The target is an MliC family protein from Bacteroidota.

Target sequence: MANKILVIAMLTVLFLNSCKETPTQESAENTTSETFKNGVDDIVTSTFTDKDGKKLELTFNNTKGTATLSLNGETIELVAQKSASGIWYKNENYELRGKGNDIQLTKDGNVIFEHQDDKVNVEAKNNLGDVLNMTFNNTEGTVKAYLNGGAQIDLVEEKAASGIWYKNDHYELRGKGDNYTLKKDGKTVFNN

Starting binder sequence: NEEDVDKQNPEVRRLLREAEEFAEKHEHQRLDELIFQFENKGPAQRLRVYRTLRRELRRALREQ

Co-folded model of the target and the binder:
């Protein structure tokens, strides 16, 4: 039951230019009016905030394989590199690495910007030998839970008067202090 | 439901997990870039990035 994302992109048109007696060859060249998928780079922008509230805006050009940022009035362009995990862009002086919601920018080996989500890892055990491992992402309001080394359970924070409350369609996690209760479809599958 | 591109949507998370696993196994730069961009965008751009990610994953799976 996929919802149609309505993307009505009319593609067309090209080329204007200084048409004041400009040679005709130039009129075959497209201009800024060109629309969409065939002549438009795939651009994505992202904004990050470091621990001091400083912001960094990145412009990814997926067509060219670059990431661009502005520092001190200067535009800095970085080129995508092959990475074993996550993203890696660099030039002679700057290096940008990221994974998940985390990003680090270095200049000549020195970190000049960094964002990391606020994550907390918790392990809970009970008298039955069960182990519930949880990674709370306080920046996103989510938790990733693993019962006895099992499959990843992804839950989203709900408003609670006290303690914590996270859930999805099938699981509910509640906790207070060092005590946690995980239910699956209303049935307790972990409690300590 | 299925058109929900919220990154907590079960179908979206399944696609992301599959893309992450493929990109790590094959060191697939393009997929890693798209995954990162998806994680770090608002809803409007996230949808466009999601569609691109899905297309690239399908392509990568066919080419392996």
């Amino acid at each position: 039951m996929a919802n149609k994302i309505l993307v009505i992109a009319m593609l067309t048109v090209l080329f204007l230019n200084s048409c004041k007696e400009t040679p005709t060859q130039e009129s075959a060249e497209n201009t800024t009016s060109e629309t969409f998928k065939n002549g438009v780079d795939d651009i994505v922008t992202s904004t990050f905030t470091d621990k001091d509230g400083k912001k960094l805006e990145l412009t990814f050009n997926n067509t060219k394989g670059t990431a661009t940022l502005s520092l001190n009035g200067e535009t800095i362009e970085l080129v995508a590199q092959k990475s074993a995990s996550g993203i890696w862009y660099k030039n002679e002086n700057y290096e940008l690495r990221g994974k998940g919601n985390d990003i680090q920018l270095t200049k000549d080996g020195n970190v000049i910007f960094e964002h990391q989500d606020d994550k907390v890892n918790v392990e809970a055990k009970n008298n039955l030998g069960d182990v519930l491992n949880m990674t709370f992402n306080n920046t996103e309001g989510t938790v990733k839970a693993y019962l006895n080394g099992g499959a990843q359970i992804d839950l989203v924070e709900e408003k609670a008067a006290s303690g914590i409350w996270y859930k999805n369609d099938h699981y509910e996690l509640r906790g207070k202090g060092d005590n946690y209760t995980l239910k699956k479809d209303g049935k307790t599958v972990f409690n300590n | 439901n299925e058109e929900d591109v919220d990154k907590q949507n079960p179908e979206v998370r399944r696609l992301l997990r599959e893309a992450e696993e493929f990109a790590e196994k094959h060191e697939h730069q393009r997929l890693d870039e798209l995954i990162f961009q998806f994680e770090n965008k608002g809803p409007a751009q996230r949808l466009r990035v999601y569609r691109t990610l899905r297309r690239e994953l399908r392509r990568a799976l066919r080419e392996q």

All structures and binding outcomes described here are computed predictions rather than measurements.

Round 1 makes the replacements Glu33→Gln and Phe36→Gln in the binder's second helix, and predicted affinity goes down. The pair removes a charge and an aromatic ring, but neither the starting binder nor the variant docks convincingly, so contacts cannot explain the decline. The starting binder remains the working design.

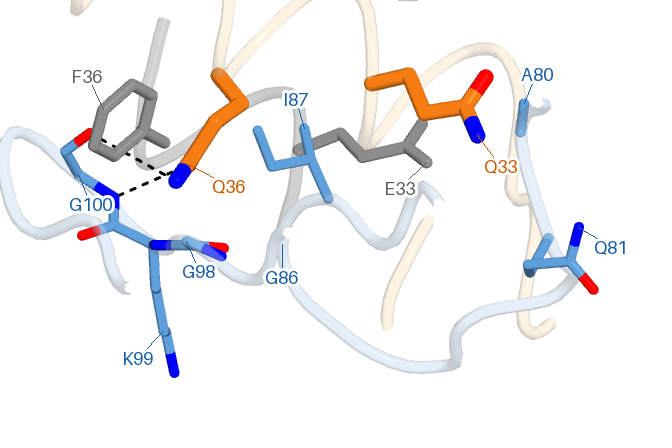
Glu33→Gln and Phe36→Gln with target Ala80, Ile87 and Gly98 to Gly100; in close-ups, old side chains are gray, new ones orange and target residues blue. Here and below, any dashes link polar atoms that lie close in one sampled model; the text follows the consensus of the predictions, so the two can differ.

Round 2 pairs Arg13→His in the first helix with Gln37→Trp in the second, which weakens predicted affinity. Again there is no reliable model of the complex to interpret, and both are discarded.

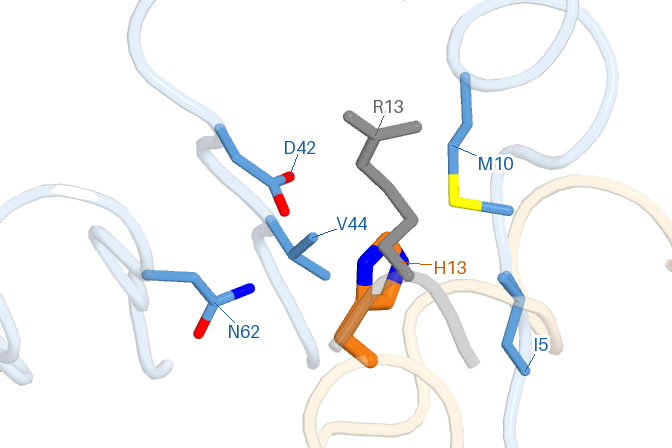
Arg13→His, with the old binder laid onto the new pose, and target Asp42, Val44 and Asn62.

In round 3, Asp32→Asn in the second helix and Gly42→Pro in the following loop seem favorable to predicted binding. A credible pose appears, in which Asn32 hydrogen-bonds to the backbone of target Ser83 and rests against Ser85 and Gly86. Unlike aspartate, asparagine can donate a hydrogen bond, which may suit this target loop. Pro42 makes no lasting contact but could stiffen the binder's own loop. Their contributions cannot be separated, and both enter the working design.

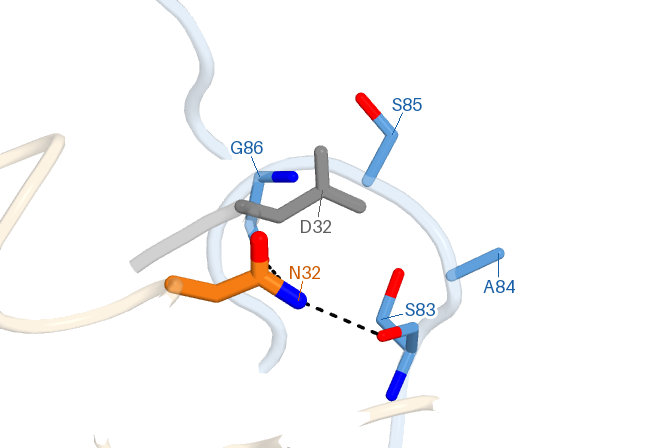
Asp32→Asn with target Ser83, Ala84, Ser85 and Gly86.

Round 4 tests Asn32→Gln with Arg58→His in the third helix, and the effect on predicted binding is a large reduction. The complex can no longer be modelled with confidence. Glutamine keeps the amide but adds a methylene, perhaps overshooting the backbone of target Ser83. Arg58 has no consistent target contact to lose, so suspicion falls on position 32, without proof. Neither replacement is kept.

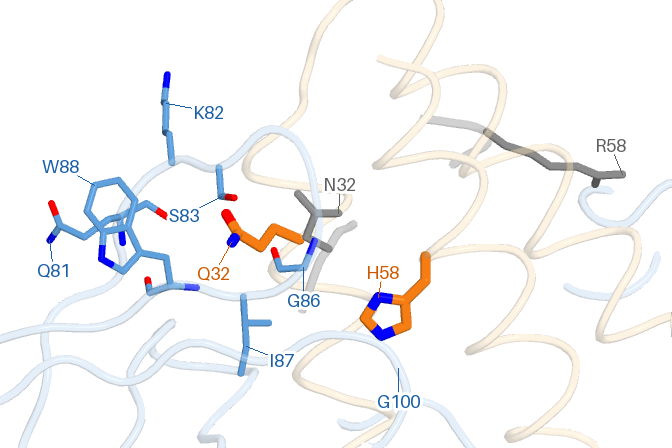
Asn32→Gln and Arg58→His, laid onto the earlier design's pose, with target Lys82, Ser83, Gly86 and Ile87.

Round 5 gives a binder carrying Glu33→Ile and Glu39→Arg, both in the second helix, which roughly matches the working design in predicted binding. Position 33 trades a hydrogen bond and packing with target Tyr89 for nonpolar contact with Ile87. Glu39 has a backbone hydrogen bond to target Asn101, whereas Arg39 bonds to Asn101, lies against Gly100 and forms a salt bridge with Glu140. The pose shifts, and binder Asn40 loses its own bond to Asn101. Gains and losses may cancel, and the pair is set aside.

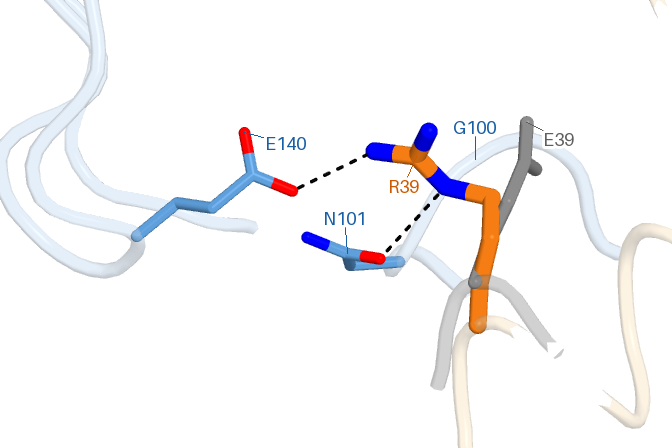
Glu39→Arg with target Gly100, Asn101 and Glu140.

Round 6 combines Leu34→Phe in the second helix with Arg58→Leu, probably a much worse binder by prediction. No dependable pose survives. Leu34 only grazes target Asn62 and Arg58 holds nothing steadily, so lost contacts explain little. The larger ring or the added hydrophobic residue might disturb the binder's helices. Both are dropped.

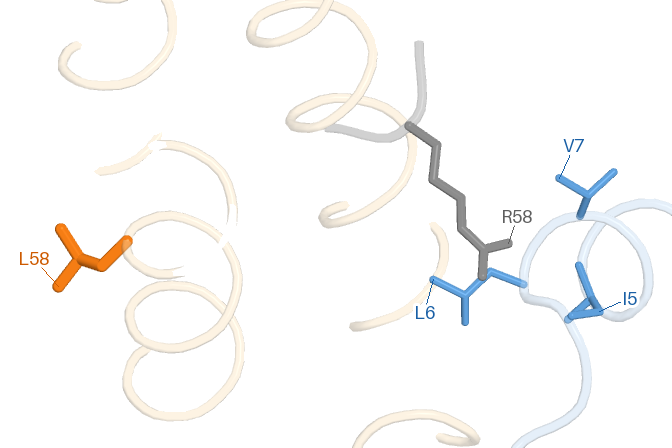
Arg58→Leu, laid onto the earlier design's pose, with target Ile5, Leu6 and Val7.

Round 7 introduces Lys41→Arg, in the loop after the second helix, and Arg51→Asn, in the third helix. Predicted affinity falls sharply, and the docking becomes uncertain. In the working design, Lys41 lies against target Val44 and bonds to the backbone of Thr45, while Arg51 merely brushes target Glu34. A bulky guanidinium group may fit poorly beside the target strand, or asparagine may weaken the helix. Neither is retained.

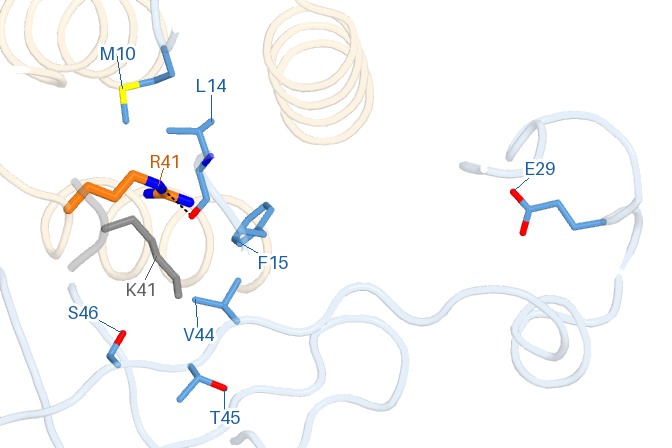
Lys41→Arg with target Val44, Thr45 and Ser46.

Round 8 makes Arg58→Glu alone, which leaves predicted affinity about as it is. Neither side chain engages the target steadily. In a shifted pose, binder Gln8, Arg13 and Gln29 meet target Val156, Asp154 and Gln81 respectively, while binder Arg48 leaves target Phe36. Tolerance of a charge reversal suggests that the partner replacements drove the losses in rounds 4 and 6, although histidine and leucine are untested alone. The working design keeps Arg58.

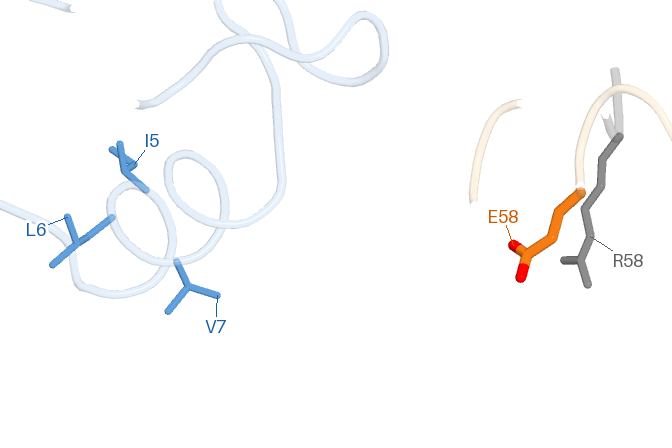
Arg58→Glu with target Ile5, Leu6 and Val7.

In round 9, Glu27→Phe, in the loop before the second helix, seems inconsequential for predicted binding. The glutamate touches target Ala84, and the ring covers Ser83 as well. However, the binder moves, its Glu39 and Asn40 lose their bonds to target Asn101, and its Arg48 parts from target Phe36. These losses may offset the extra packing, and Glu27 stays.

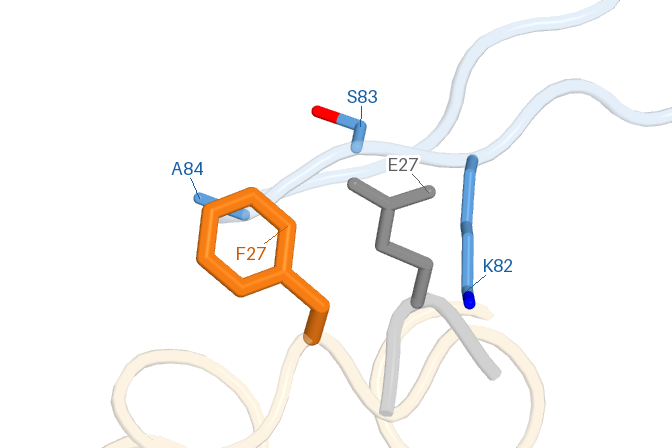
Glu27→Phe with target Lys82, Ser83 and Ala84.

Round 10 tests Glu24→Ala in the first helix with Lys41→Ala, and the effect on predicted binding is a large improvement. Position 24 only skims target Ala84, before and after. Ala41 gives up the lysine's packing and hydrogen bond, lightly touching target Val44, Thr45 and Ser46. Elsewhere, binder Gln45 gains hydrogen bonds to the backbone and side chain of target Thr45, and binder Phe36 gains contact with Gly100. A smaller residue at 41 may let its neighbors settle onto the target, though Ala24 could also contribute. Both join the working design.

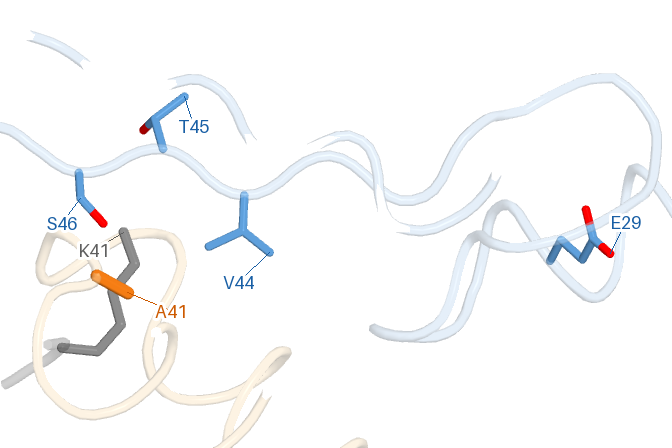
Lys41→Ala with target Val44, Thr45 and Ser46.

Round 11 gives a binder carrying Ala23→Tyr, in the first helix, and Phe36→Ser, which falls far short of the working design in predicted binding. Its placement on the target is no longer trustworthy. Phe36 occupies a largely hydrophobic site formed by target Phe48, Phe60, Ile87, Ile103 and Gly98 to Gly100, which a small polar serine could hardly fill. This would also fit the decline with glutamine in round 1. Ala23 just reaches target Ala84, however, and tyrosine might crowd that loop. Both are discarded.

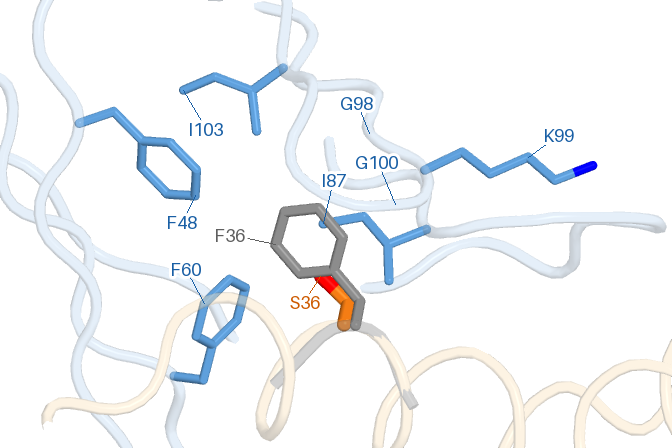
Phe36→Ser, laid onto the earlier design's pose, with target Phe48, Phe60, Ile87 and Ile103.

Round 12 combines Asn40→Gln in the second helix with Arg48→Tyr in the third, probably a far weaker binder by prediction. No convincing pose remains. Asn40 bonds through its backbone to target Ser46, lies against Phe48 and bonds to the backbone of Gly100, an arrangement a longer amide may not fit. Arg48 forms a salt bridge with target Asp42, which tyrosine cannot do, and bonds to the backbone of Ile43. Either replacement could be responsible, and neither is kept.

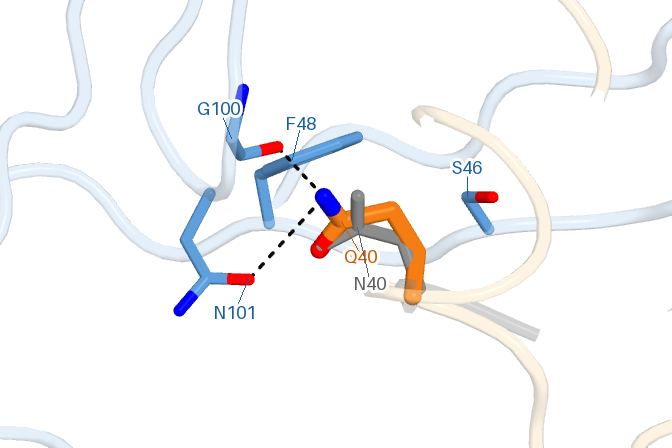
Asn40→Gln with target Ser46, Phe48, Gly100 and Asn101.

Round 13 makes Glu39→Arg on its own, and predicted affinity goes up. The glutamate makes only glancing contact with target Gly100 and Asn101. Arginine packs against Gly100, hydrogen-bonds to Asn101 and pairs with Glu140. The pose adjusts and binder Lys7 loses its bonds to Asn101 and Glu140, but a long cationic side chain at 39 apparently serves this site better. The neutral result in round 5 may reflect the accompanying Ile33 or the earlier background. Arg39 enters the working design.

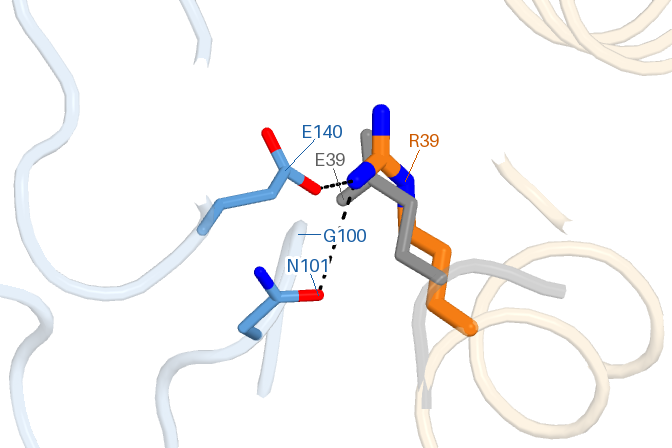
Glu39→Arg with target Gly100, Asn101 and Glu140.

Round 14 pairs Gln8→Arg, in the loop before the first helix, with Arg30→His in the second helix, leaving predicted affinity essentially unchanged. As the pose shifts, Arg8 keeps the contact with target Val156 and adds a bond to the backbone of Glu157. His30 loses the arginine's salt bridge to target Asp42 and finds no steady partner. One may compensate for the other, and the pair is not adopted.

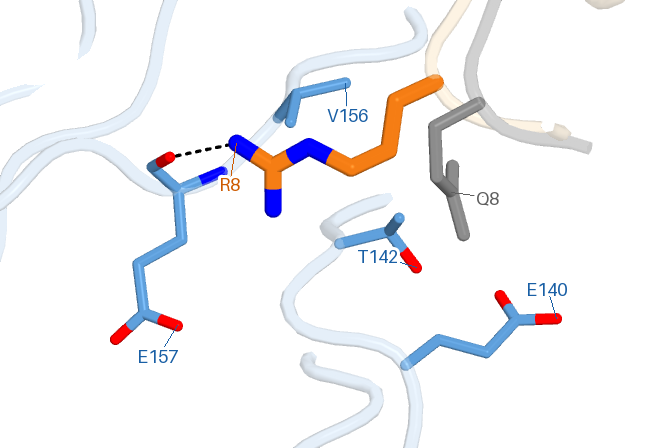
Gln8→Arg with target Val156 and Glu157.

In round 15, Glu27→Asp and Arg48→Glu seem unfavorable to predicted binding. Position 27 still touches target Ala84, but Glu48 loses both the salt bridge to target Asp42 and the bond to the backbone of Ile43. Binder Gln45 picks up a bond to that backbone in the shifted pose. Reversing the charge that pairs with an aspartate is the likelier cause of the decline, and both replacements are dropped.

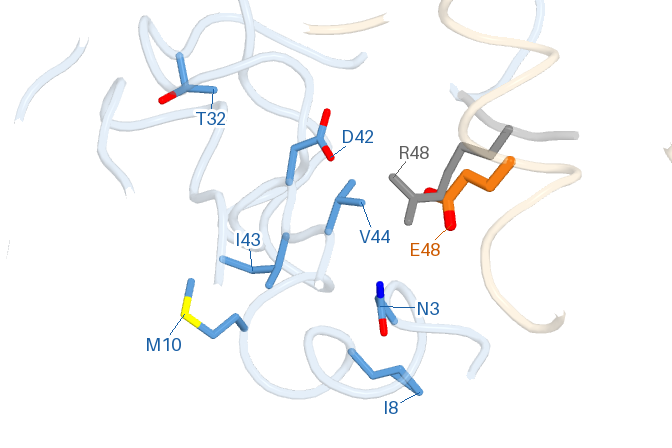
Arg48→Glu with target Asp42, Ile43 and Val44.

Round 16 tests Arg13→His with Arg30→Lys, and the effect on predicted binding is about neutral. The pose changes, and position 13 moves from target Val156 to Asp154. Lys30 keeps the positive charge but loses the salt bridge to target Asp42, only brushing Thr32. Together with round 14, this suggests that the bridge from position 30 is dispensable. The working design is unchanged.

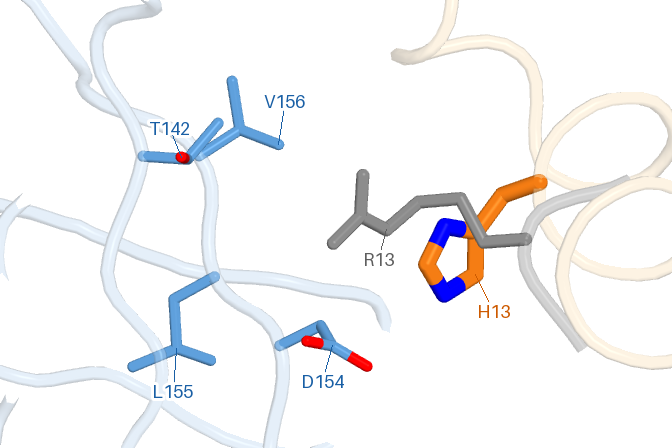
Arg13→His with target Asp154, Leu155 and Val156.

Round 17 gives a binder carrying Arg39→Glu and Ala41→Gly, which greatly underperforms the working design in predicted binding. Glu39 makes a backbone bond to target Asn101 but places a negative charge near Glu140, turning attraction into likely repulsion. Gly41 no longer reaches target Val44 and may loosen the binder's loop. In the altered pose, binder Arg17 loses its bond to the backbone of target Gln152, while binder Gln8, Glu27 and Glu33 gain contacts with target Thr142, Ser83 and Tyr89 respectively. Round 13 implicates the charge reversal, though glycine may add to the loss. Neither is kept.

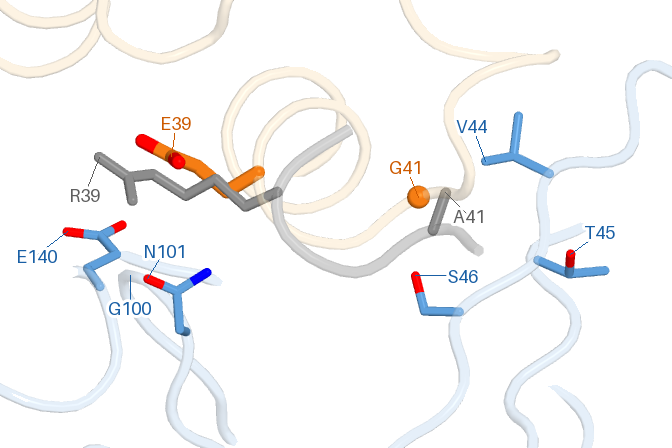
Arg39→Glu and Ala41→Gly with target Val44 to Ser46, Gly100, Asn101 and Glu140.

The best design is the one from round 13, carrying Glu24→Ala, Asp32→Asn, Glu39→Arg, Lys41→Ala and Gly42→Pro. Its interface is confidently modelled, and its predicted binding is far better than that of the starting binder.

Final binder sequence: NEEDVDKQNPEVRRLLREAEEFAAKHEHQRLNELIFQFRNAPPAQRLRVYRTLRRELRRALREQ

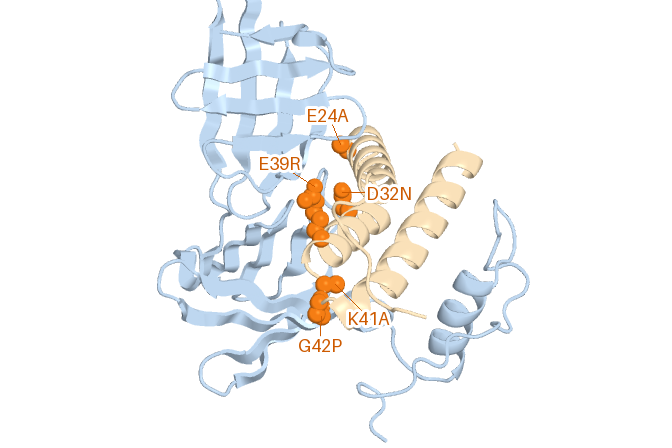
The final complex, with the target in pale blue, the binder in pale orange and side chains that differ from the start as orange spheres.

For this target, the predictions favor an interface built around the binder's second helix, with a large hydrophobic side chain, Phe36, set among target Phe48, Phe60, Ile87 and Ile103. Short amides flank it: Asn32 bonds to the backbone of target Ser83, and Asn40 to that of Gly100. Binder Gln37 and Gln45 add hydrogen bonds to target Asn62 and Thr45. Arginine is favored at binder position 39, facing target Glu140, and apparently at 48, facing target Asp42. Binder positions 24 and 41 do well as alanine, alongside Pro42, while positions 8, 13, 27, 30 and 58 tolerate some change.

The predictions argue against acidic residues at binder positions 39 and 48, polar residues at 36, longer amides at 32 and 40, and arginine or glycine at 41. Only the preference at 39 is isolated by a single replacement; the others are inferred from paired replacements and their modelled contacts.